A nanobody against a DUF2147 protein from Rhodoblastus

An aspartate on one of the target's strands stands out at this site, offering both a negative charge and backbone hydrogen bonds beside a cluster of methionines. The target is a DUF2147 domain-containing protein from Rhodoblastus, possibly just one domain of it, and the binder is a nanobody. All structures and binding effects here are computed, not measured.

Target sequence: MKRNYWAALVAASGIALTIAAPAAWATEIAGDYTRPNGDKARVSVSDGKLYCKIVSGSQPGFEMCHGMEKTGAGIWQGGQMKHPSMPGMMTFNGTVTATASGLSIKGCAVGQSMCDAENWARN

Starting nanobody: QVQLQESGGGLVQAGGSLRLSCAGSGRISSFYEVAWFRQAPGKEREFVSSINMAGGSTVYRDSVKGRFTIARDNAANAVYLQMNSLKPEDTAVYYCAARRMFSETYYWGQGTQVTVSS

In silico complex, binder last:
């Protein structure tokens, strides 16, 4: 009689393999990126907040994202963003959005009338 | 696809005034910085003045401070350069230039001739 528990073991094995595969990559905006001008940038998440800086290229160490809040799936926002093309003390309200190929940075100033965007490619 | 167009150039006697205008095919208030440059024959293009469109702050070349005023008029969709007390050394082609917030690259107008006779 082969009514032993091999069918139960196969079901448990199938469930375990399925659960292990999907979770980590969808949350990992953190990593290394290339800016349109060729600069290398690094994104990190610390205490649930997003940070990013240029790590090589024209201005190594320049922090573009500081303490951005998650406001949706793959969406981070903050009012203290900086850009190398702006005066060093000037900040803007920005949104960092995860994309299929990397991320997008969108910023607007002066009541949303002055907007620009920059796309980074994931390394 | 953004195009800038200068106007208001011409011939003027020394001590006179001109007002240059810069208009865009789109909204000029969408630019982060709008600037005027000039180029005299045989010389390099040089900075004249700029306005930061976010905060309205202005910068002037030392030789034009007190004589030239840059200003924006968002209702007219334009940036102006008021040039007073003009001197023969101000003779040049004047260019409007504008850049977006994240760009180091200017969009350039075609230029307008300013000629100051003695």
């Amino acid at each position: 009689m082969k009514r032993n528990y091999w069918a139960a073991l196969v079901a448990a094995s199938g469930i375990a393999l399925t659960i292990a595969a999907p979770a980590a990559w969808a949350t990992e905006i953190a990593g290394d990126y290339t800016r349109p001008n060729g600069d290398k940038a690094r994104v990190s998440v610390s205490d649930g907040k997003l940070y990013c800086k240029i790590v090589s290229g024209s201005q190594p160490g320049f922090e573009m994202c500081h303490g951005m809040e998650k406001t949706g799936a793959g969406i981070w926002q903050g009012g203290q963003m900086k850009h190398p093309s702006m005066p060093g003390m000037m900040t803007f309200n920005g949104t960092v959005t995860a994309t299929a190929s990397g991320l997008s940075i969108k910023g607007c100033a002066v009541g949303q009338s002055m907007c620009d965007a920059e796309n980074w490619a994931r390394n | 696809q953004v195009q800038l167009q200068e106007s208001g150039g011409g011939l003027v006697q020394a001590g006179g005034s001109l007002r240059l205008s810069c208009a865009g095919s789109g909204r000029i208030s969408s630019f982060y910085e709008v600037a005027w440059f000039r180029q005299a024959p045989g010389k390099e293009r040089e900075f004249v003045s700029s306005i930061n469109m976010a905060g309205g702050s202005t910068v002037y070349r030392d030789s034009v401070k007190g004589r030239f005023t840059i200003a924006r008029d968002n209702a007219a969709n334009a940036v102006y350069l008021q040039m007073n007390s003009l001197k023969p050394e101000d003779t040049a082609v004047y260019y409007c230039a504008a850049r977006r917030m994240f760009s180091e690259t200017y969009y350039w107008g075609q230029g307008t001739q300013v000629t100051v006779s003695s």

Numbering runs sequentially along each chain, without an antibody scheme. The aspartate is target D116, and the methionines are target M86, M90 and M114, all in loops. In the starting model, the nanobody's CDR3 loop lies against D116 and its neighbours, while CDR1 and CDR2 approach the methionines. Each round mutates the reference, the best nanobody so far, and is compared with it.

What happens when S103N and E104D are made together in CDR3? Predicted binding stays about the same. Before and after, both binder positions only graze target S85, and position 103 also brushes target D116. The mutations keep one side chain polar and the other acidic, so little changes chemically. Neither is kept from this round.

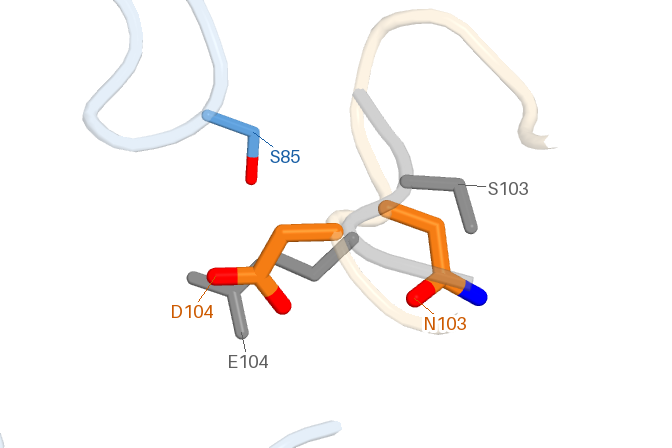
S103N and E104D near target S85, with old side chains in gray, new ones in orange and target residues in blue. The close-ups each come from a single predicted structure, whose polar contacts are dashed; only those that persist from model to model count as bonds in the text.

How does F102P, also in CDR3, fare? It brings a large predicted loss. Binder F102 rests against target H83, F92, I105, D116 and A117, and its backbone hydrogen-bonds to D116. The proline variant has no reliable placement on the target. Proline removes the aromatic ring, restricts the backbone and lacks an amide hydrogen, any of which could matter here.

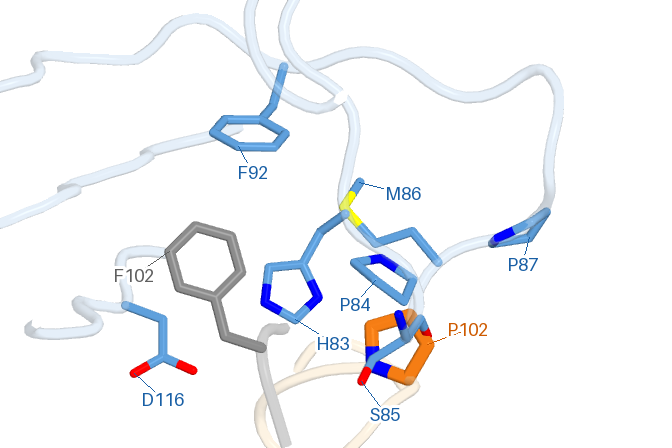
F102P laid onto the earlier design's pose, with target H83, M86, F92 and D116 among the residues drawn.

What does R99L do in the same loop? It is expected to hurt badly. Binder R99 hydrogen-bonds to the backbone of target S85, and with leucine the model finds no convincing complex. Leucine's side chain has neither charge nor hydrogen-bond donors, so it probably leaves that target loop without a polar partner.

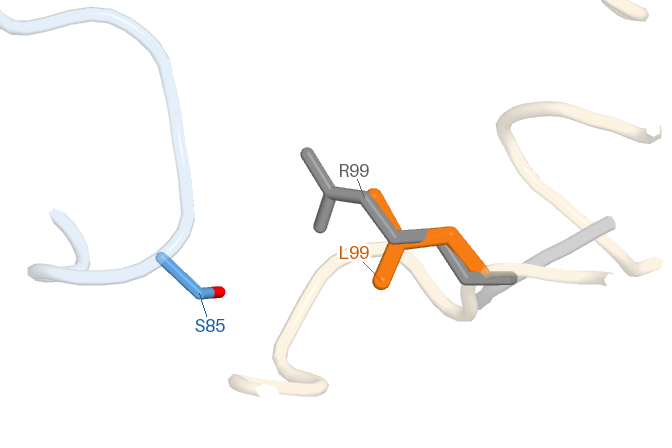
R99L shown with target S85.

In CDR1, what is the effect of F31S? No real change is predicted. Binder F31 makes only glancing contact with target M114, and serine does the same. The ring seems to contribute little at this edge of the interface. The reference stays as it is.

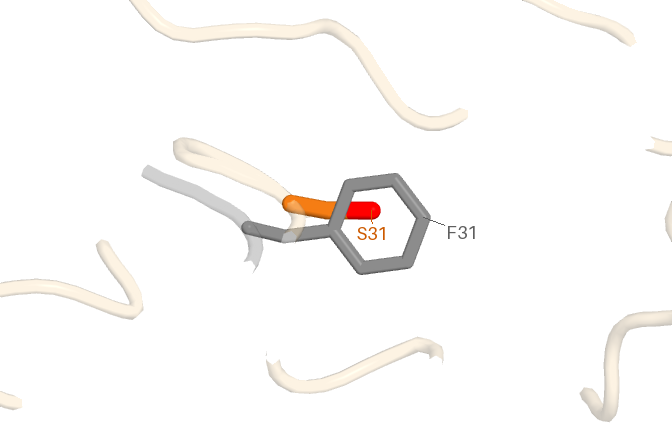
F31S, with no target residue close enough to be drawn.

What follows from F102I? The predicted loss is large. Isoleucine is hydrophobic, but the phenylalanine's contacts around target H83 and F92 give way to an uncertain pose. A shorter side chain that branches near the backbone presumably cannot fill the space of a flat ring.

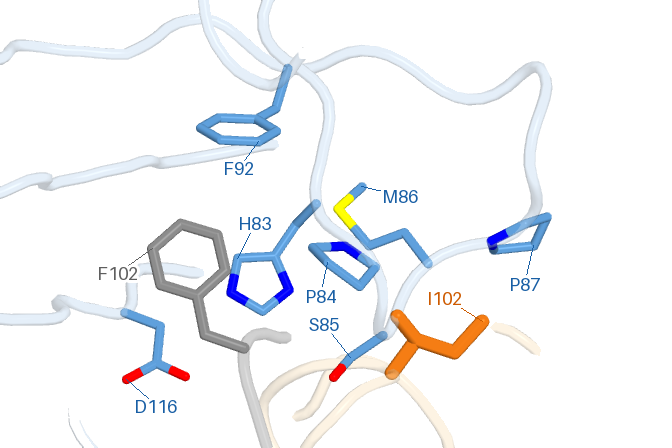
F102I laid onto the earlier design's pose, with target H83, M86, F92 and D116 among the residues drawn.

How does F102K compare with the reference? Lysine is expected to hurt severely, and the variant cannot be placed with confidence. Although the acidic target D116 is nearby, the phenylalanine also touches the nonpolar target F92, I105 and A117. A flexible, charged side chain is likely a poor match for that surface.

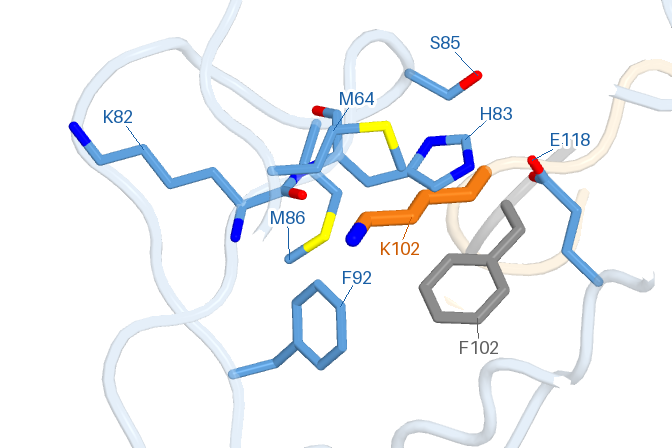
F102K laid onto the earlier design's pose, with target K82, H83, F92 and E118 among the residues drawn.

What does A54G do in CDR2? It gives a predicted loss. Binder A54 sets its methyl group against target M114, whereas the glycine variant has no dependable pose. Removing that small nonpolar contact may be the cause, and glycine may also loosen the loop.

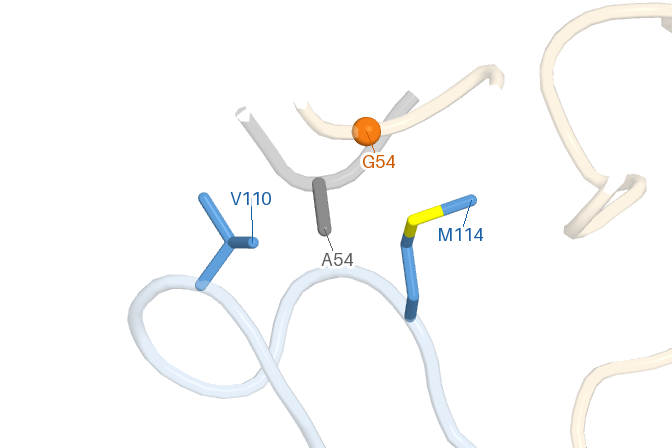
A54G shown with target V110 and M114.

Back in CDR3, what comes of F102S? A large loss is predicted. Serine is small and polar, with little to replace the ring's packing against target H83, F92 and I105, and no clear binding arrangement emerges. Its backbone could in principle still bond to target D116, which suggests that this bond alone is not enough.

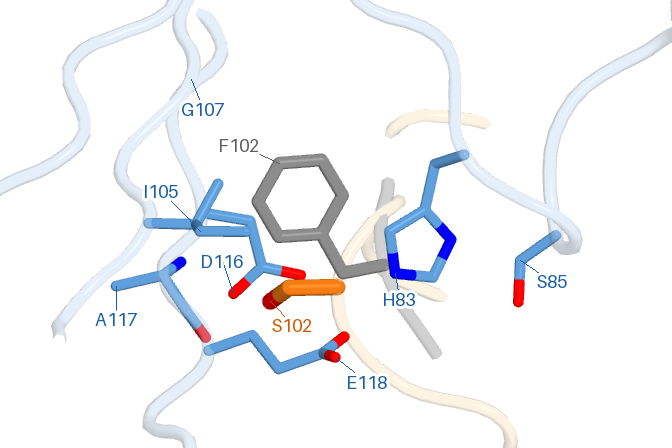
F102S laid onto the earlier design's pose, with target H83, I105, D116 and A117 among the residues drawn.

What about F102Y? This mutation is expected to hurt greatly. Tyrosine keeps the ring and adds only a hydroxyl, yet the model no longer settles on a trustworthy pose. The space by target H83 and F92 may lack room or a partner for that hydroxyl. Taken together, the mutations at 102 suggest a close fit to a flat, wholly nonpolar ring.

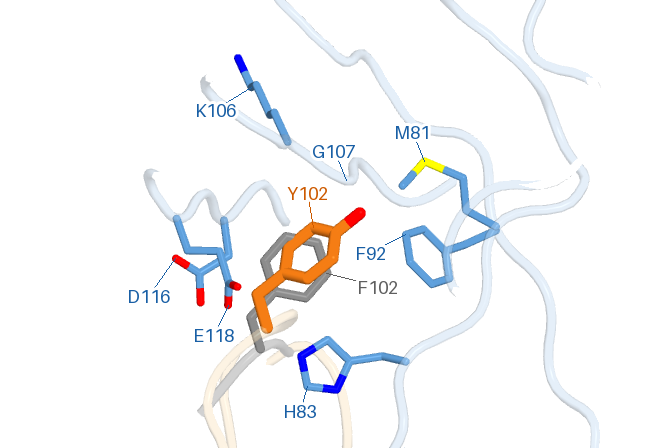
F102Y with target M81, H83, F92 and D116 among the residues drawn.

What is the result of F31E in CDR1? It produces a large predicted loss, with no reliable pose. Binder F31 only skims target M114, and serine is tolerated in its place, so lost contacts do not explain this. The added negative charge is a possible cause.

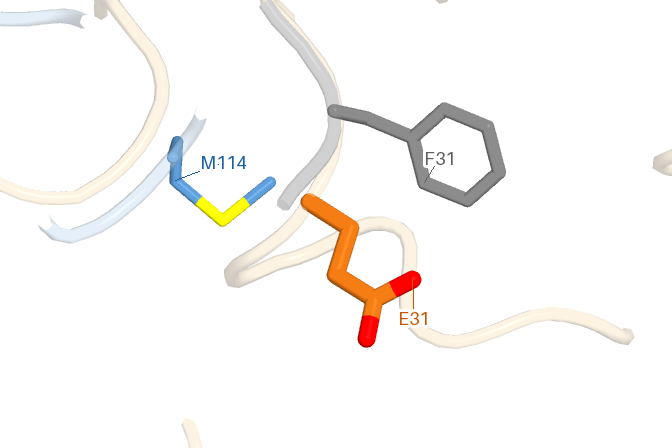
F31E shown with target M114.

How does A54K fare in CDR2? It is expected to hurt considerably. Alanine's contact with target M114 gives way to an ill-defined complex. The nearby target A109, V110 and M114 are nonpolar, so lysine's charge would probably lose contact with water without finding a partner.

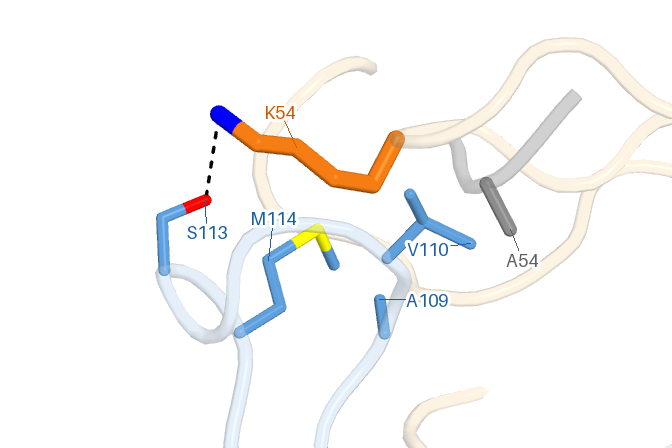
A54K shown with target A109, V110, S113 and M114.

What happens when A54L is combined with S103N? The pair gives a predicted gain and becomes the reference. Where alanine touches only target M114, binder L54 also reaches target M90 and A109, while N103 remains at the fringe of target S85 and D116. Elsewhere, binder M101 picks up target M114 and C115 but leaves G107, and binder Y32 leaves target P87.

Leucine covering a nonpolar patch is the likelier source of the gain, since S103N shows no benefit alongside E104D. Neither mutation is tested alone, however, and both carry forward.

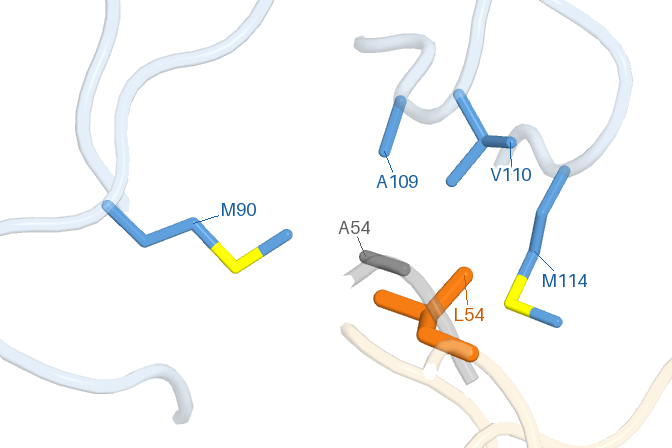
A54L shown with target M90, A109, V110 and M114.

What does S30K do in CDR1? It is expected to help, and it joins the reference. Serine and lysine alike hardly reach target M114, so the contacts do not account for the gain. A longer-range effect of the positive charge is possible but unproven.

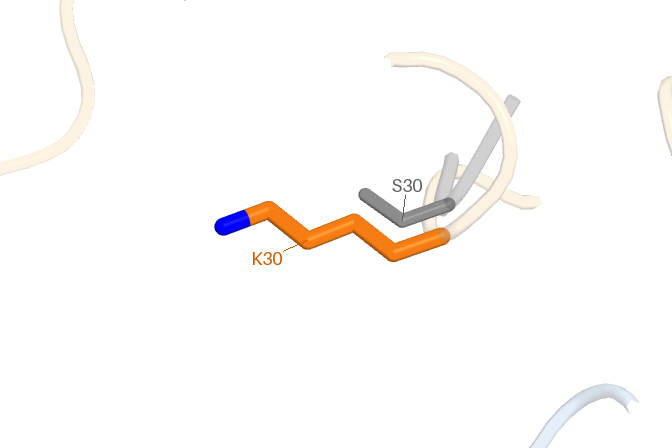
S30K, with no target residue close enough to be drawn.

How do Y32D and R99V perform together? The outcome is a large predicted loss. In the reference, binder Y32 leans on target M86 and binder R99 bonds to the backbone of target S85, while the variant has no credible pose. Aspartate brings charge to a methionine contact, and valine cannot make arginine's hydrogen bond. The earlier R99L result suggests that losing arginine could suffice, leaving the effect of Y32D unknown.

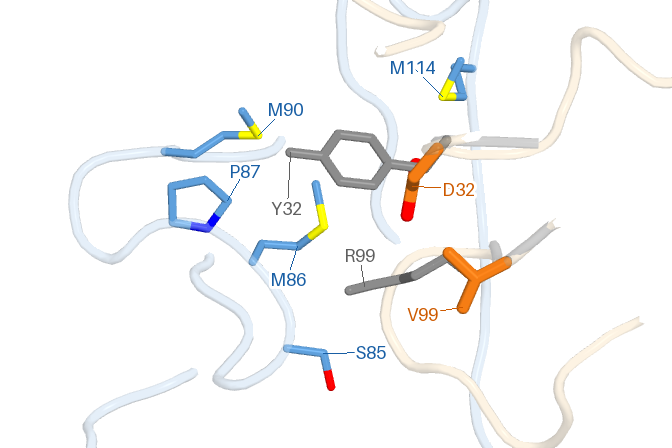
Y32D and R99V laid onto the earlier design's pose, with target S85, M86, P87, M90 and M114.

What is the effect of Y32F with L54V? The combination is expected to hurt. Binder position 32 shifts from target M86 to P87 and M90. Binder V54 keeps target M114 and touches V110, but lacks leucine's contacts with M90 and A109. Binder M101 also loses target F92. The shorter valine may cover the patch less well, though the loss cannot be assigned to either mutation alone.

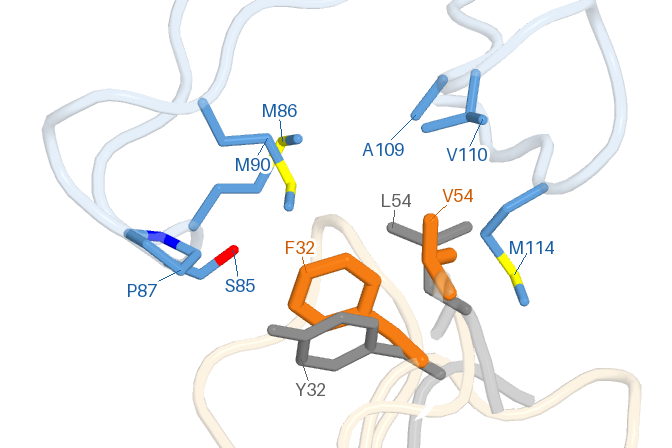
L54V and Y32F with target M86, P87, M90, A109, V110 and M114 among the residues drawn.

What comes of L54G with M101D? A large loss is predicted, and the pose becomes uncertain. Glycine gives up leucine's packing on target M90, A109 and M114. Binder M101 nestles among target M86, F92, M114, C115 and D116, with a backbone hydrogen bond to D116. Aspartate would put a negative charge in largely nonpolar surroundings, beside another acid. Both mutations plausibly contribute, but their shares are unknown.

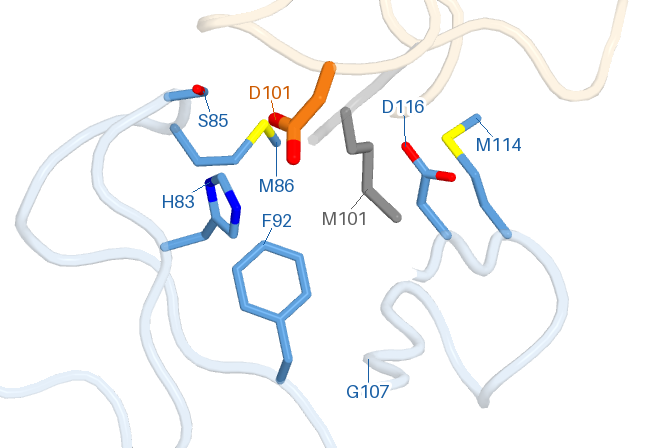
M101D laid onto the earlier design's pose, with target M86, F92, M114 and D116 among the residues drawn.

What does E33R do in CDR1? It yields a predicted gain and is kept. Neither glutamate nor arginine holds a steady contact with the target, so the contacts offer no explanation. The charge reversal might improve longer-range electrostatics or steady the binder's own loops.

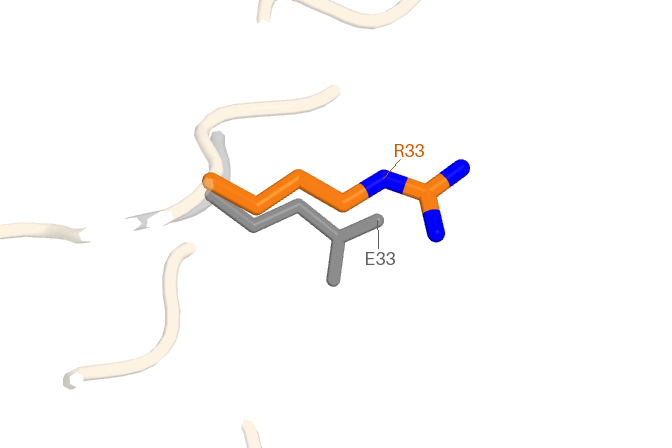
E33R, with no target residue close enough to be drawn.

The best design overall carries S30K, E33R, A54L and S103N. Its modelled interface is confident, and it is predicted to bind far better than the starting nanobody.

Final nanobody: QVQLQESGGGLVQAGGSLRLSCAGSGRISKFYRVAWFRQAPGKEREFVSSINMLGGSTVYRDSVKGRFTIARDNAANAVYLQMNSLKPEDTAVYYCAARRMFNETYYWGQGTQVTVSS

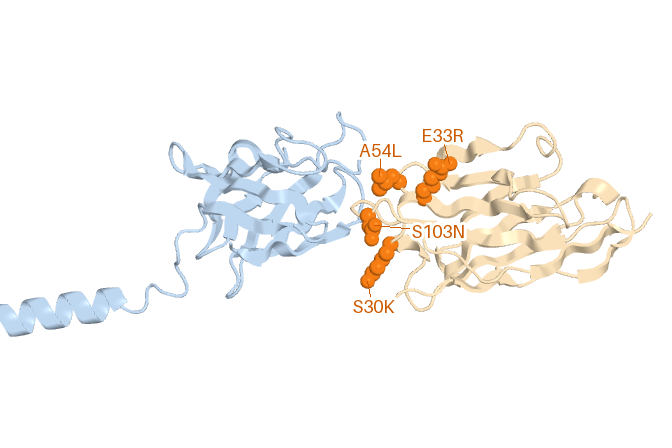
The whole final complex, with the target in pale blue, the binder in pale orange and side chains that differ from the start as orange spheres.

The predictions favor a CDR3 that combines polar bonds with close nonpolar packing. Binder R99 bonds to the backbone of target S85. Binder R100, never mutated here, forms a salt bridge with target D116 and bonds to the backbone of C115. Binder M101 supplies a flexible nonpolar side chain against target M86, F92 and M114, though it is only mutated as part of a pair. Position 102 calls for phenylalanine, which in the final model packs against target H83, M86, F92, G107, D116 and A117 and keeps its backbone bond to D116.

Around that core, the predictions favor leucine at binder position 54, covering target M90, A109 and M114, and retain Y32 against target M86. They also favor lysine at 30 and arginine at 33 in CDR1, for reasons the contacts leave open. Positions 103 and 104 tolerate the conservative mutations tried, and 31 tolerates serine. The mutations they argue against are nonpolar replacements for R99, glycine or lysine at 54, glutamate at 31, and every tested substitute for F102, even tyrosine.